A designed minibinder against ribosomal RNA large subunit methyltransferase H

The target was ribosomal RNA large subunit methyltransferase H, a bacterial enzyme that methylates 23S ribosomal RNA.

Target sequence: MKINFVSIESSRPKWAETAFDSYKTKFNKSISVNWTGIKPISRNKNYSVSEVVKKESNLLASKVRQDNFVIALDKGGSELSTERFKVHFDNWISNSKDLSFIIGGPDGLSKALIEKSDFCWSLSNLTFPHSIVPVLALEQIYRVWSITQNHPYHK

Starting binder, 69 residues: GFKVDEEKVFGPPNEEESIYLFQFRVMLLFLLTFLEKGEIDSALEFWNENSVSMVAALEAFIEEEKAKQ

Predicted complex (target, then binder):
Amino acid sequence: MKINFVSIESSRPKWAETAFDSYKTKFNKSISVNWTGIKPISRNKNYSVSEVVKKESNLLASKVRQDNFVIALDKGGSELSTERFKVHFDNWISNSKDLSFIIGGPDGLSKALIEKSDFCWSLSNLTFPHSIVPVLALEQIYRVWSITQNHPYHK
Amino acid sequence: GFKVDEEKVFGPPNEEESIYLFQFRVMLLFLLTFLEKGEIDSALEFWNENSVSMVAALEAFIEEEKAKQ
């Protein structure tokens, strides 16, 4: 099974890549994890914020296979405890679909893309720097996956 | 390579564990690991980008705990 992260990002700091890879390598052969970055649309006088968000959301959608289960990360989504996230994650895994987690730029995702997504997840009420969001999300995925595998990580 | 031993840091699964405490601990773990391995440029960049959100996560957790009293 593939777990894909697709994010709008201007650059990927070394610490973010290192942190993400530290969790990526913890999965067994049944799960492969990828992280694809897309450059943000320039914020200038030629485009409104809503036009930039729409263009960025269209770019994100173009990187997602149609047969994937799509999770939009957005502050307007469902806030989940570890227990509740595990329930959702276990259901997603049982459907034998690959997963795509979509992360917007500084101004978030278009409403249209959120509505087309299969699930909308609010990682936190807090505002995090963009580069750590995939790391925090992948860590949550690893935590709930390790519980299912009876792995001591969650202990 | 960079290795983080999350099994030493993270306890057992806890459905009542605050997401804010968890987010704070993960960020703190990465900062400490960069420092411990002598990757000072990475530690500084991490701190400069993440310190405000790290403090916010800790404060949010403390507020949750105070509300239980």
């Amino acid at each position: 099974m593939k777990i894909n992260f697709v994010s709008i990002e201007s650059s990927r700091p070394k610490w973010a890549e290192t942190a993400f890879d530290s969790y990526k390598t913890k999965f067994n052969k049944s799960i492969s994890v990828n992280w694809t970055g897309i450059k943000p649309i320039s914020r200038n006088k030629n485009y409104s914020v809503s036009e930039v968000v729409k263009k960025e959301s269209n770019l994100l959608a173009s990187k997602v296979r149609q047969d994937n289960f799509v999770i939009a990360l957005d502050k307007g989504g469902s806030e989940l405890s570890t227990e509740r996230f595990k329930v959702h994650f276990d259901n997603w895994i049982s459907n034998s679909k690959d997963l795509s987690f979509i992360i917007g730029g500084p101004d978030g995702l278009s409403k249209a893309l959120i509505e087309k997504s299969d699930f909308c997840w609010s990682l936190s009420n807090l505002t995090f720097p963009h580069s750590i969001v995939p790391v925090l999300a992948l860590e949550q995925i690893y935590r709930v996956w390790s519980i299912t595998q009876n792995h001591p990580y969650h202990k | 390579g960079f290795k983080v031993d999350e099994e030493k840091v993270f306890g057992p699964p806890n459905e009542e564990e605050s997401i804010y405490l968890f987010q704070f601990r993960v960020m703190l773990l990465f900062l400490l690991t960069f420092l411990e391995k002598g990757e000072i440029d990475s530690a500084l960049e991490f701190w400069n980008e993440n310190s405000v959100s790290m403090v916010a996560a800790l404060e949010a957790f403390i507020e949750e705990e105070k509300a239980k009293q």

The site on the target was built from helices and adjoining loops. Trp15, Ala19 and Tyr23 lay along one helix, beside a nonpolar surface formed by Leu126, Phe128, Ile132, Val135 and Leu136. A more polar region included Thr82, Glu83, Glu139, Gln140 and Arg143.

All structures here were predicted, and every verdict on binding was computed from them rather than measured. Each trial applied one or more swaps to the parent sequence, meaning the best binder up to that point, and was judged against it.

Trial 1. The swap was phenylalanine 22 to glutamine, in the binder's second helix, where the ring had rested against target Arg143. The variant was predicted to bind far more tightly and became the parent sequence. Gln22 still lay against Arg143, but now hydrogen bonded to it and to target Thr82 and Gln140. An amide can both donate and accept hydrogen bonds, so it probably satisfied polar groups that the ring could only cover.

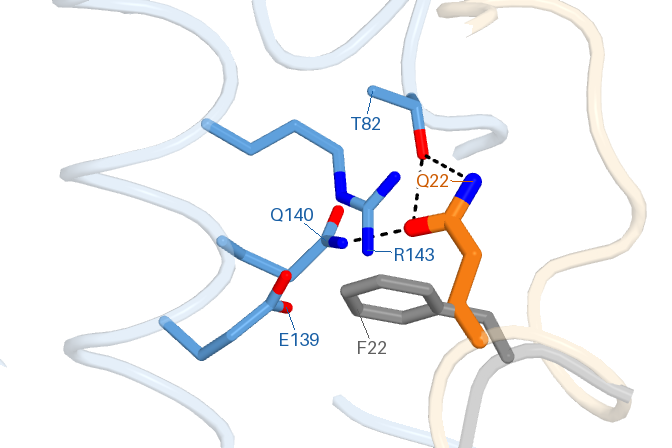
Phenylalanine 22 to glutamine, with the old side chain in gray, the new one in orange, and target Thr82, Glu139, Gln140 and Arg143 in blue. Here and below, any dashes link polar atoms that lie close in one sampled model; a bond that most other predictions lack is treated as absent in the text.

Trial 2. Changing glutamine 22 to arginine replaced the amide bonded to target Thr82, Gln140 and Arg143. The swap was computed to be unfavorable and was not kept. Arg22 formed a salt bridge with target Glu139, but lost those hydrogen bonds and brought its positive charge close to Arg143. The new ion pair apparently could not cover these costs.

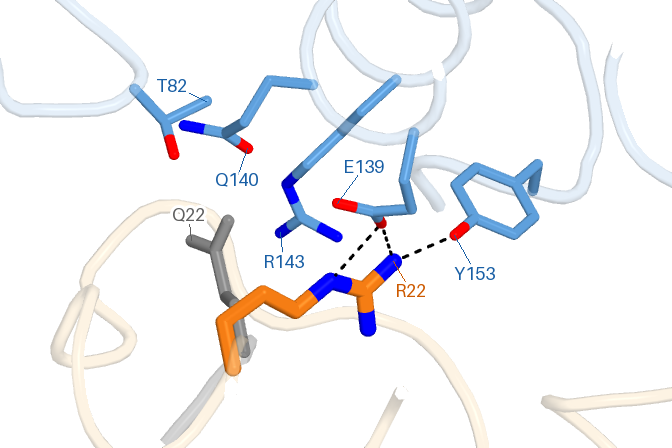
Glutamine 22 to arginine, among target Thr82, Glu139, Gln140, Arg143 and Tyr153.

Trial 3. In the binder's third helix, the swap of phenylalanine 46 to valine removed a ring that touched target Trp15 and Ile132. It was predicted to be neutral, and the parent sequence stood. Val46 reached only Trp15, while binder Ser53 gained a hydrogen bond to the backbone of target Thr127. Either the contact with Ile132 contributed little, or adjustments elsewhere made up for it.

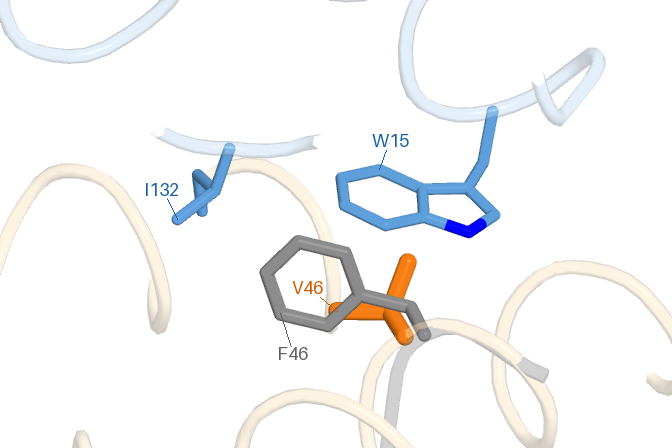
Phenylalanine 46 to valine, beside target Trp15 and Ile132.

Trial 4. Three swaps came together: glutamate 6 to phenylalanine in the first helix, and glutamine 22 to arginine and phenylalanine 34 to serine in the second. Glu6 had hydrogen bonded to target His154, Gln22 had held its polar network, and Phe34 had leaned on target Trp15 and Thr18. This variant was predicted to bind more weakly and was set aside. Neither Phe6 nor Ser34 found a lasting partner. Arg22 bonded to target Thr82 and Gln140 this time, yet again sat near the like charge of Arg143. That repulsion may have contributed, although its share could not be separated from the other losses.

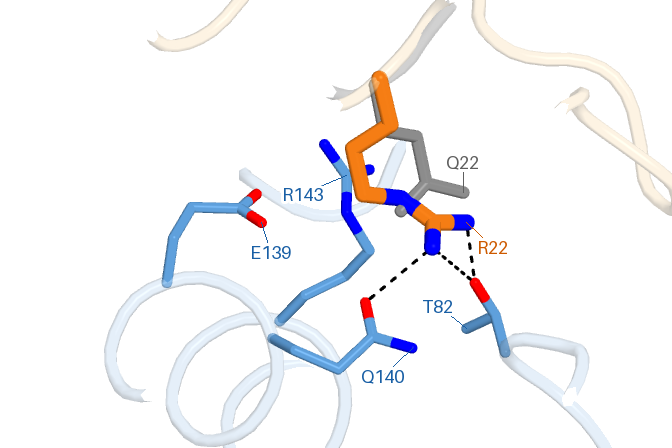
Glutamine 22 to arginine, with target Thr82, Glu139, Gln140 and Arg143.

Trial 5. The swap of glutamate 45 to phenylalanine altered a third-helix residue that lay against target Trp15. Predicted binding was essentially unchanged, so Glu45 stayed. The new ring only grazed Trp15, which suggested that two aromatic groups gain little from being neighbors unless their geometry lets them pack.

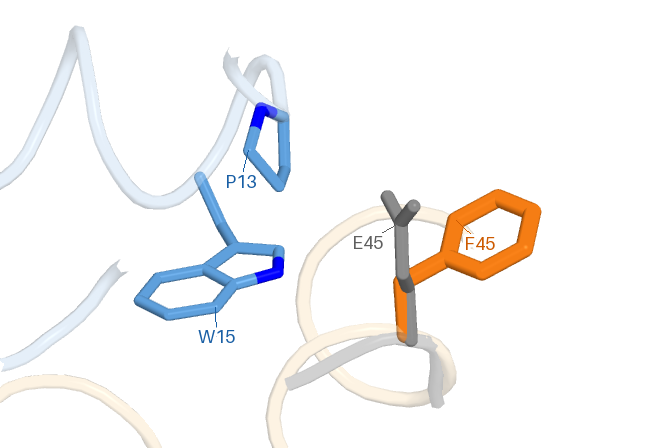
Glutamate 45 to phenylalanine, near target Pro13 and Trp15.

Trial 6. Leucine 29 to tryptophan, in the second helix, was paired with phenylalanine 46 to histidine. Leu29 had only brushed target Tyr23, whereas Phe46 had contacted target Trp15 and Ile132. The pair was predicted to be beneficial, and both swaps entered the parent sequence. Trp29 still made only glancing contact with Tyr23, and His46 kept Trp15 but not Ile132. Elsewhere, binder Gln23 met target Leu136, and binder Ser42 took over from Glu45 against Trp15. These contacts did not clearly explain the gain, and neither swap could be credited alone.

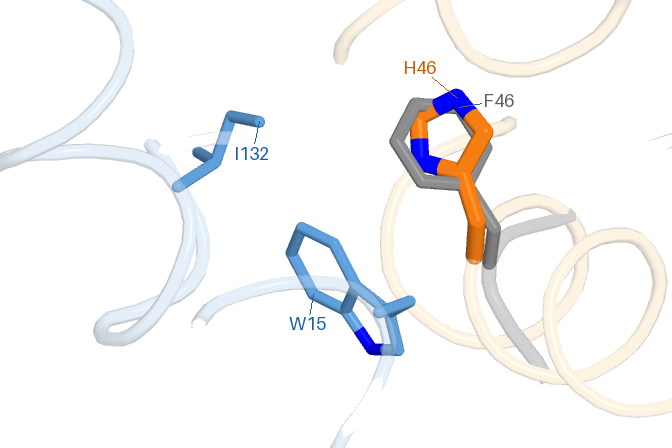
Phenylalanine 46 to histidine, beside target Trp15 and Ile132.

Trial 7. Changing glutamate 6 to glutamine removed the charge from a first-helix residue that, in this parent sequence, formed a salt bridge with target Lys26. The swap was predicted to be neutral and was not adopted. Gln6 lay against target His154 instead, and binder Phe10 picked up target Tyr153. The salt bridge thus seemed dispensable, or at least easily compensated.

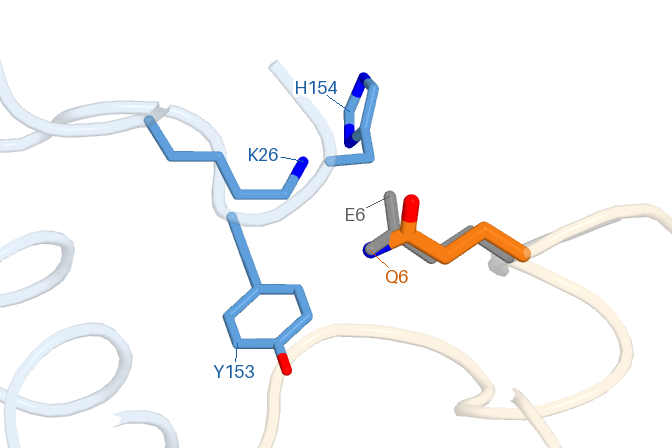
Glutamate 6 to glutamine, with target Lys26, Tyr153 and His154.

Trial 8. The second helix received two swaps, isoleucine 19 to proline and phenylalanine 30 to isoleucine. Ile19 had touched target Ser81, and Phe30 had sat among target Ala19, Tyr23 and Val135. The combination was computed to be unfavorable and was dropped. Pro19 had no consistent contact, while Ile30 met target Trp15 and Ala19. Binder Gln22 lost its hydrogen bond to target Arg143, as did binder Gln23 to the backbone of target Leu123. Proline restricts the backbone and may have disturbed these nearby glutamines, but the trial did not isolate it.

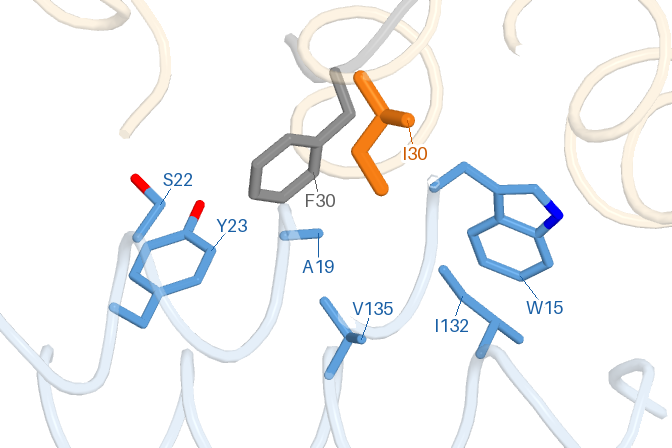
Phenylalanine 30 to isoleucine, among target Trp15, Ala19, Ser22, Tyr23, Ile132 and Val135.

Trial 9. The swap was methionine 27 to arginine, at a second-helix position resting on target Phe128 and Ile132. The resulting binder was predicted to bind far more weakly, and Met27 was retained. Arg27 reached the same residues, but other contacts fell away, including those of binder Phe30 with target Val135 and binder Glu49 with target Pro129. The likely cost was that of drawing a charge out of water onto a nonpolar surface with no countercharge.

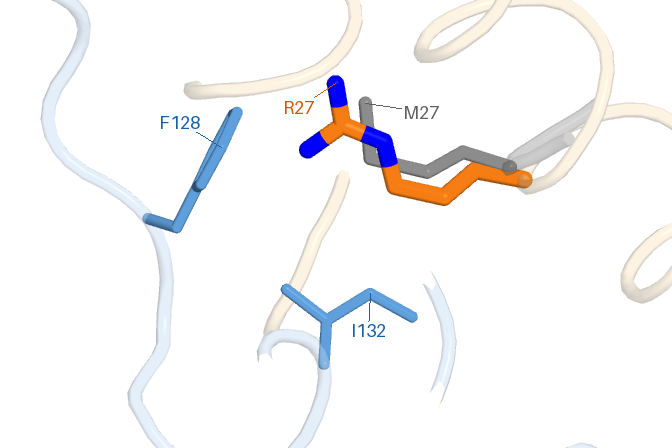
Methionine 27 to arginine, against target Phe128 and Ile132.

Trial 10. In the loop before the second helix, glutamate 16 to lysine reversed a charge that had sat close to target Glu83. The swap was computed to be favorable and was carried forward. Lys16 lay against Glu83, and replacing repulsion between two acids with attraction was the simplest explanation.

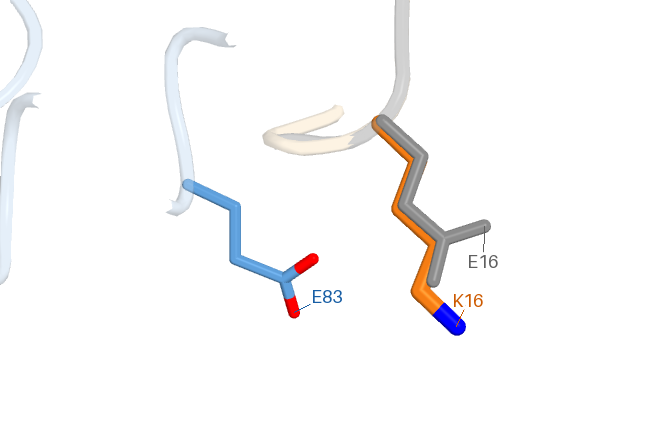
Glutamate 16 to lysine, next to target Glu83.

Trial 11. Changing alanine 57 to methionine lengthened a third-helix side chain that had scarcely reached target Leu126. This was predicted to be strongly deleterious, so the parent sequence kept its alanine. Met57 pressed against target Leu126 and Phe128, but binder Tyr20 lost its contact with target Ser124, and binder Gln23 lost its hydrogen bond to that serine. The added bulk probably displaced the neighboring interface, at a cost greater than the new packing could repay.

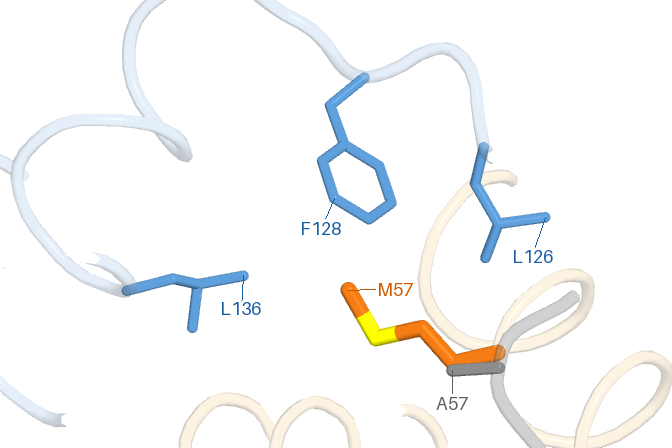
Alanine 57 to methionine, with target Leu126, Phe128 and Leu136.

Trial 12. Three rings were replaced at once: phenylalanine 10 to leucine in the first helix, and phenylalanine 30 to isoleucine and phenylalanine 34 to glutamate in the second. Phe10 had touched target Tyr153, Phe30 had met target Ala19, Tyr23 and Val135, and Phe34 had covered target Trp15 and Thr18. The variant was predicted to bind more tightly and became the parent sequence. Leu10 only skimmed the target, Ile30 lay on Trp15 and Ala19, and Glu34 stayed against Trp15. Binder Trp29 gained contact with target Ala19, binder Ile19 moved from target Ser81 to Gln140, and the backbone of binder Asn14 bonded to target Arg143. Smaller side chains may have let the binder settle more closely, though no single swap could take the credit.

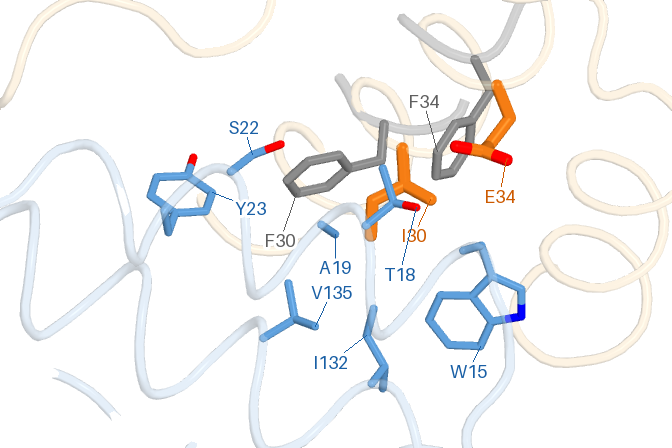
Phenylalanine 30 to isoleucine and phenylalanine 34 to glutamate, with target residues including Trp15, Thr18, Ala19 and Tyr23.

Trial 13. This trial combined glutamate 15 to phenylalanine, in the loop, with tyrosine 20 to phenylalanine and glutamate 34 to aspartate, in the second helix. Glu15 had touched target Thr82, Glu83 and Ile147, bonding backbone to backbone with Glu83 despite their like charges. Tyr20 had lain along target Ser124 to Leu126 and hydrogen bonded to Asn125, while Glu34 had contacted target Trp15. Together the swaps were predicted to be deleterious, and none was kept. Phe15 added contact with target Lys86 but lacked the backbone bond. Phe20, having no hydroxyl, lost the bond to Asn125, and the shorter Asp34 hardly reached Trp15. Any of these losses could have been responsible.

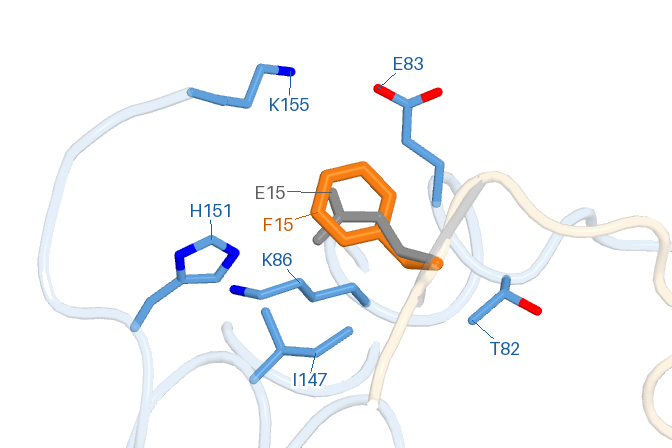
Glutamate 15 to phenylalanine, with target residues including Thr82, Glu83, Lys86 and Ile147.

Trial 14. The swap was glutamine 23 to histidine, in the second helix. Gln23 had hydrogen bonded to target Ser124 and the backbone of Leu123, and had touched target Phe128 and Leu136. The computed effect was negligible, and Gln23 remained. His23 preserved only the bond to Ser124 and the contact with Phe128, which hinted that these mattered most at this position.

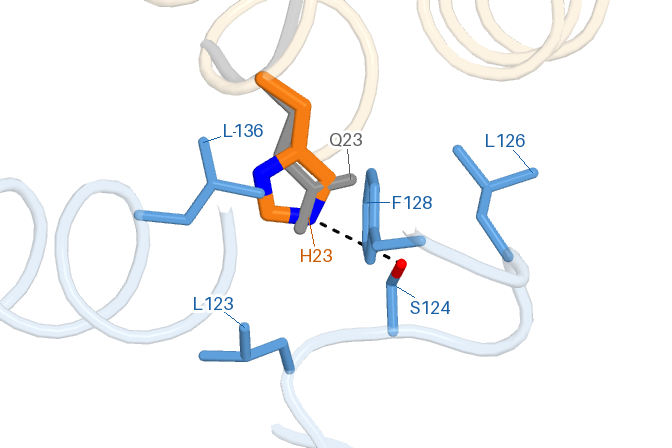
Glutamine 23 to histidine, among target Leu123, Ser124, Leu126, Phe128 and Leu136.

Trial 15. Glutamine 22 to arginine was combined with tryptophan 29 to phenylalanine and glutamate 45 to serine. Gln22 had bonded to target Thr82, Gln140 and Arg143, Trp29 had by now spread over target Ala19, Ser22 and Tyr23, and Glu45 had touched target Trp15. The variant was predicted to bind more weakly, leaving the parent sequence in place. Ser45 hydrogen bonded to Trp15, but Phe29 merely grazed Tyr23, and Arg22 gave up the glutamine's hydrogen bonds. As in the other Arg22 variants, like charges met at Arg143, a plausible contributor alongside the reduced packing at position 29.

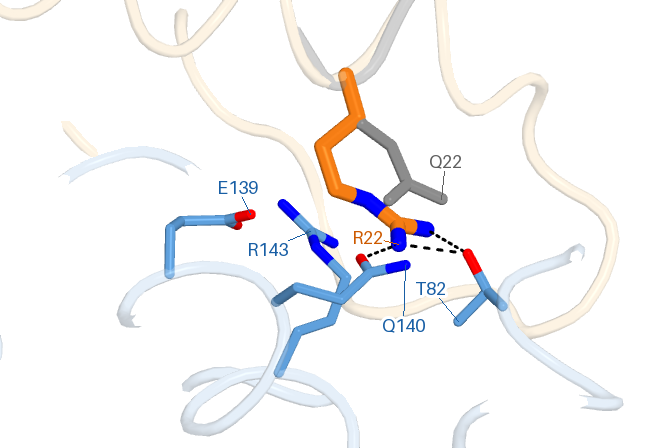
Glutamine 22 to arginine, beside target Thr82, Glu139, Gln140 and Arg143.

Trial 16. In the third helix, asparagine 50 to histidine enlarged a residue that lay against target Trp15. The swap was computed to be unfavorable and was not retained. His50 kept Trp15 and also reached target Pro129 and Ile132, so the contacts offered no clear reason for the decline.

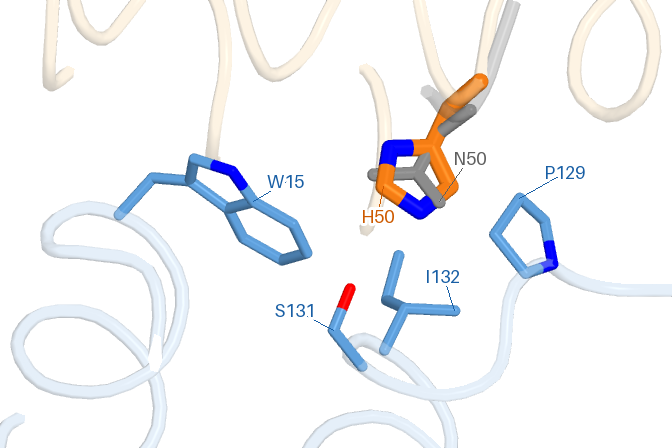
Asparagine 50 to histidine, with target Trp15, Pro129, Ser131 and Ile132.

The best design overall was that of trial 12, which was predicted to bind far more tightly than the starting binder, with a confidently modelled interface. It differed from the start by carrying Leu10, Lys16, Gln22, Trp29, Ile30, Glu34 and His46.

Final sequence: GFKVDEEKVLGPPNEKESIYLQQFRVMLWILLTELEKGEIDSALEHWNENSVSMVAALEAFIEEEKAKQ

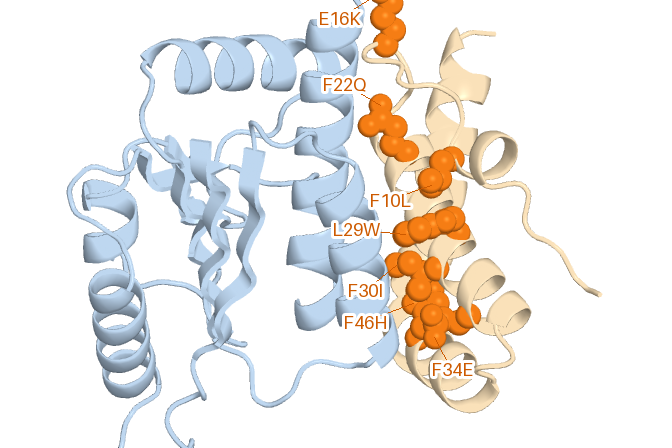
The whole final complex, with the target in pale blue, the binder in pale orange, and side chains that differ from the start as orange spheres.

The predictions favored a binder whose second helix matched the changing chemistry of the site. At the polar end, they preferred glutamine at binder position 22, hydrogen bonded to target Thr82, Gln140 and Arg143, over either a ring or a positive charge. They also preferred lysine to glutamate at position 16, which formed a salt bridge with target Glu83 in the final model. Binder Tyr20 and Gln23 supplied hydrogen bonds to the target loop around Ser124 and Asn125, and histidine served about equally well at position 23. In the middle, nonpolar Val26 and Met27 of the binder covered target Leu136 and Ile132.

At the other end, the favored design set Trp29 and Ile30 against the target helix bearing Ala19, and surrounded target Trp15 with binder positions 30, 34, 45, 46 and 50. Positions 45 and 46 tolerated quite different side chains, whereas the choices at 29, 30 and 34 were supported only in combinations. The changes to avoid, according to the predictions, were above all arginine at position 27 and the bulk of methionine at 57, followed by arginine at 22, histidine at 50 and, less certainly, proline at 19.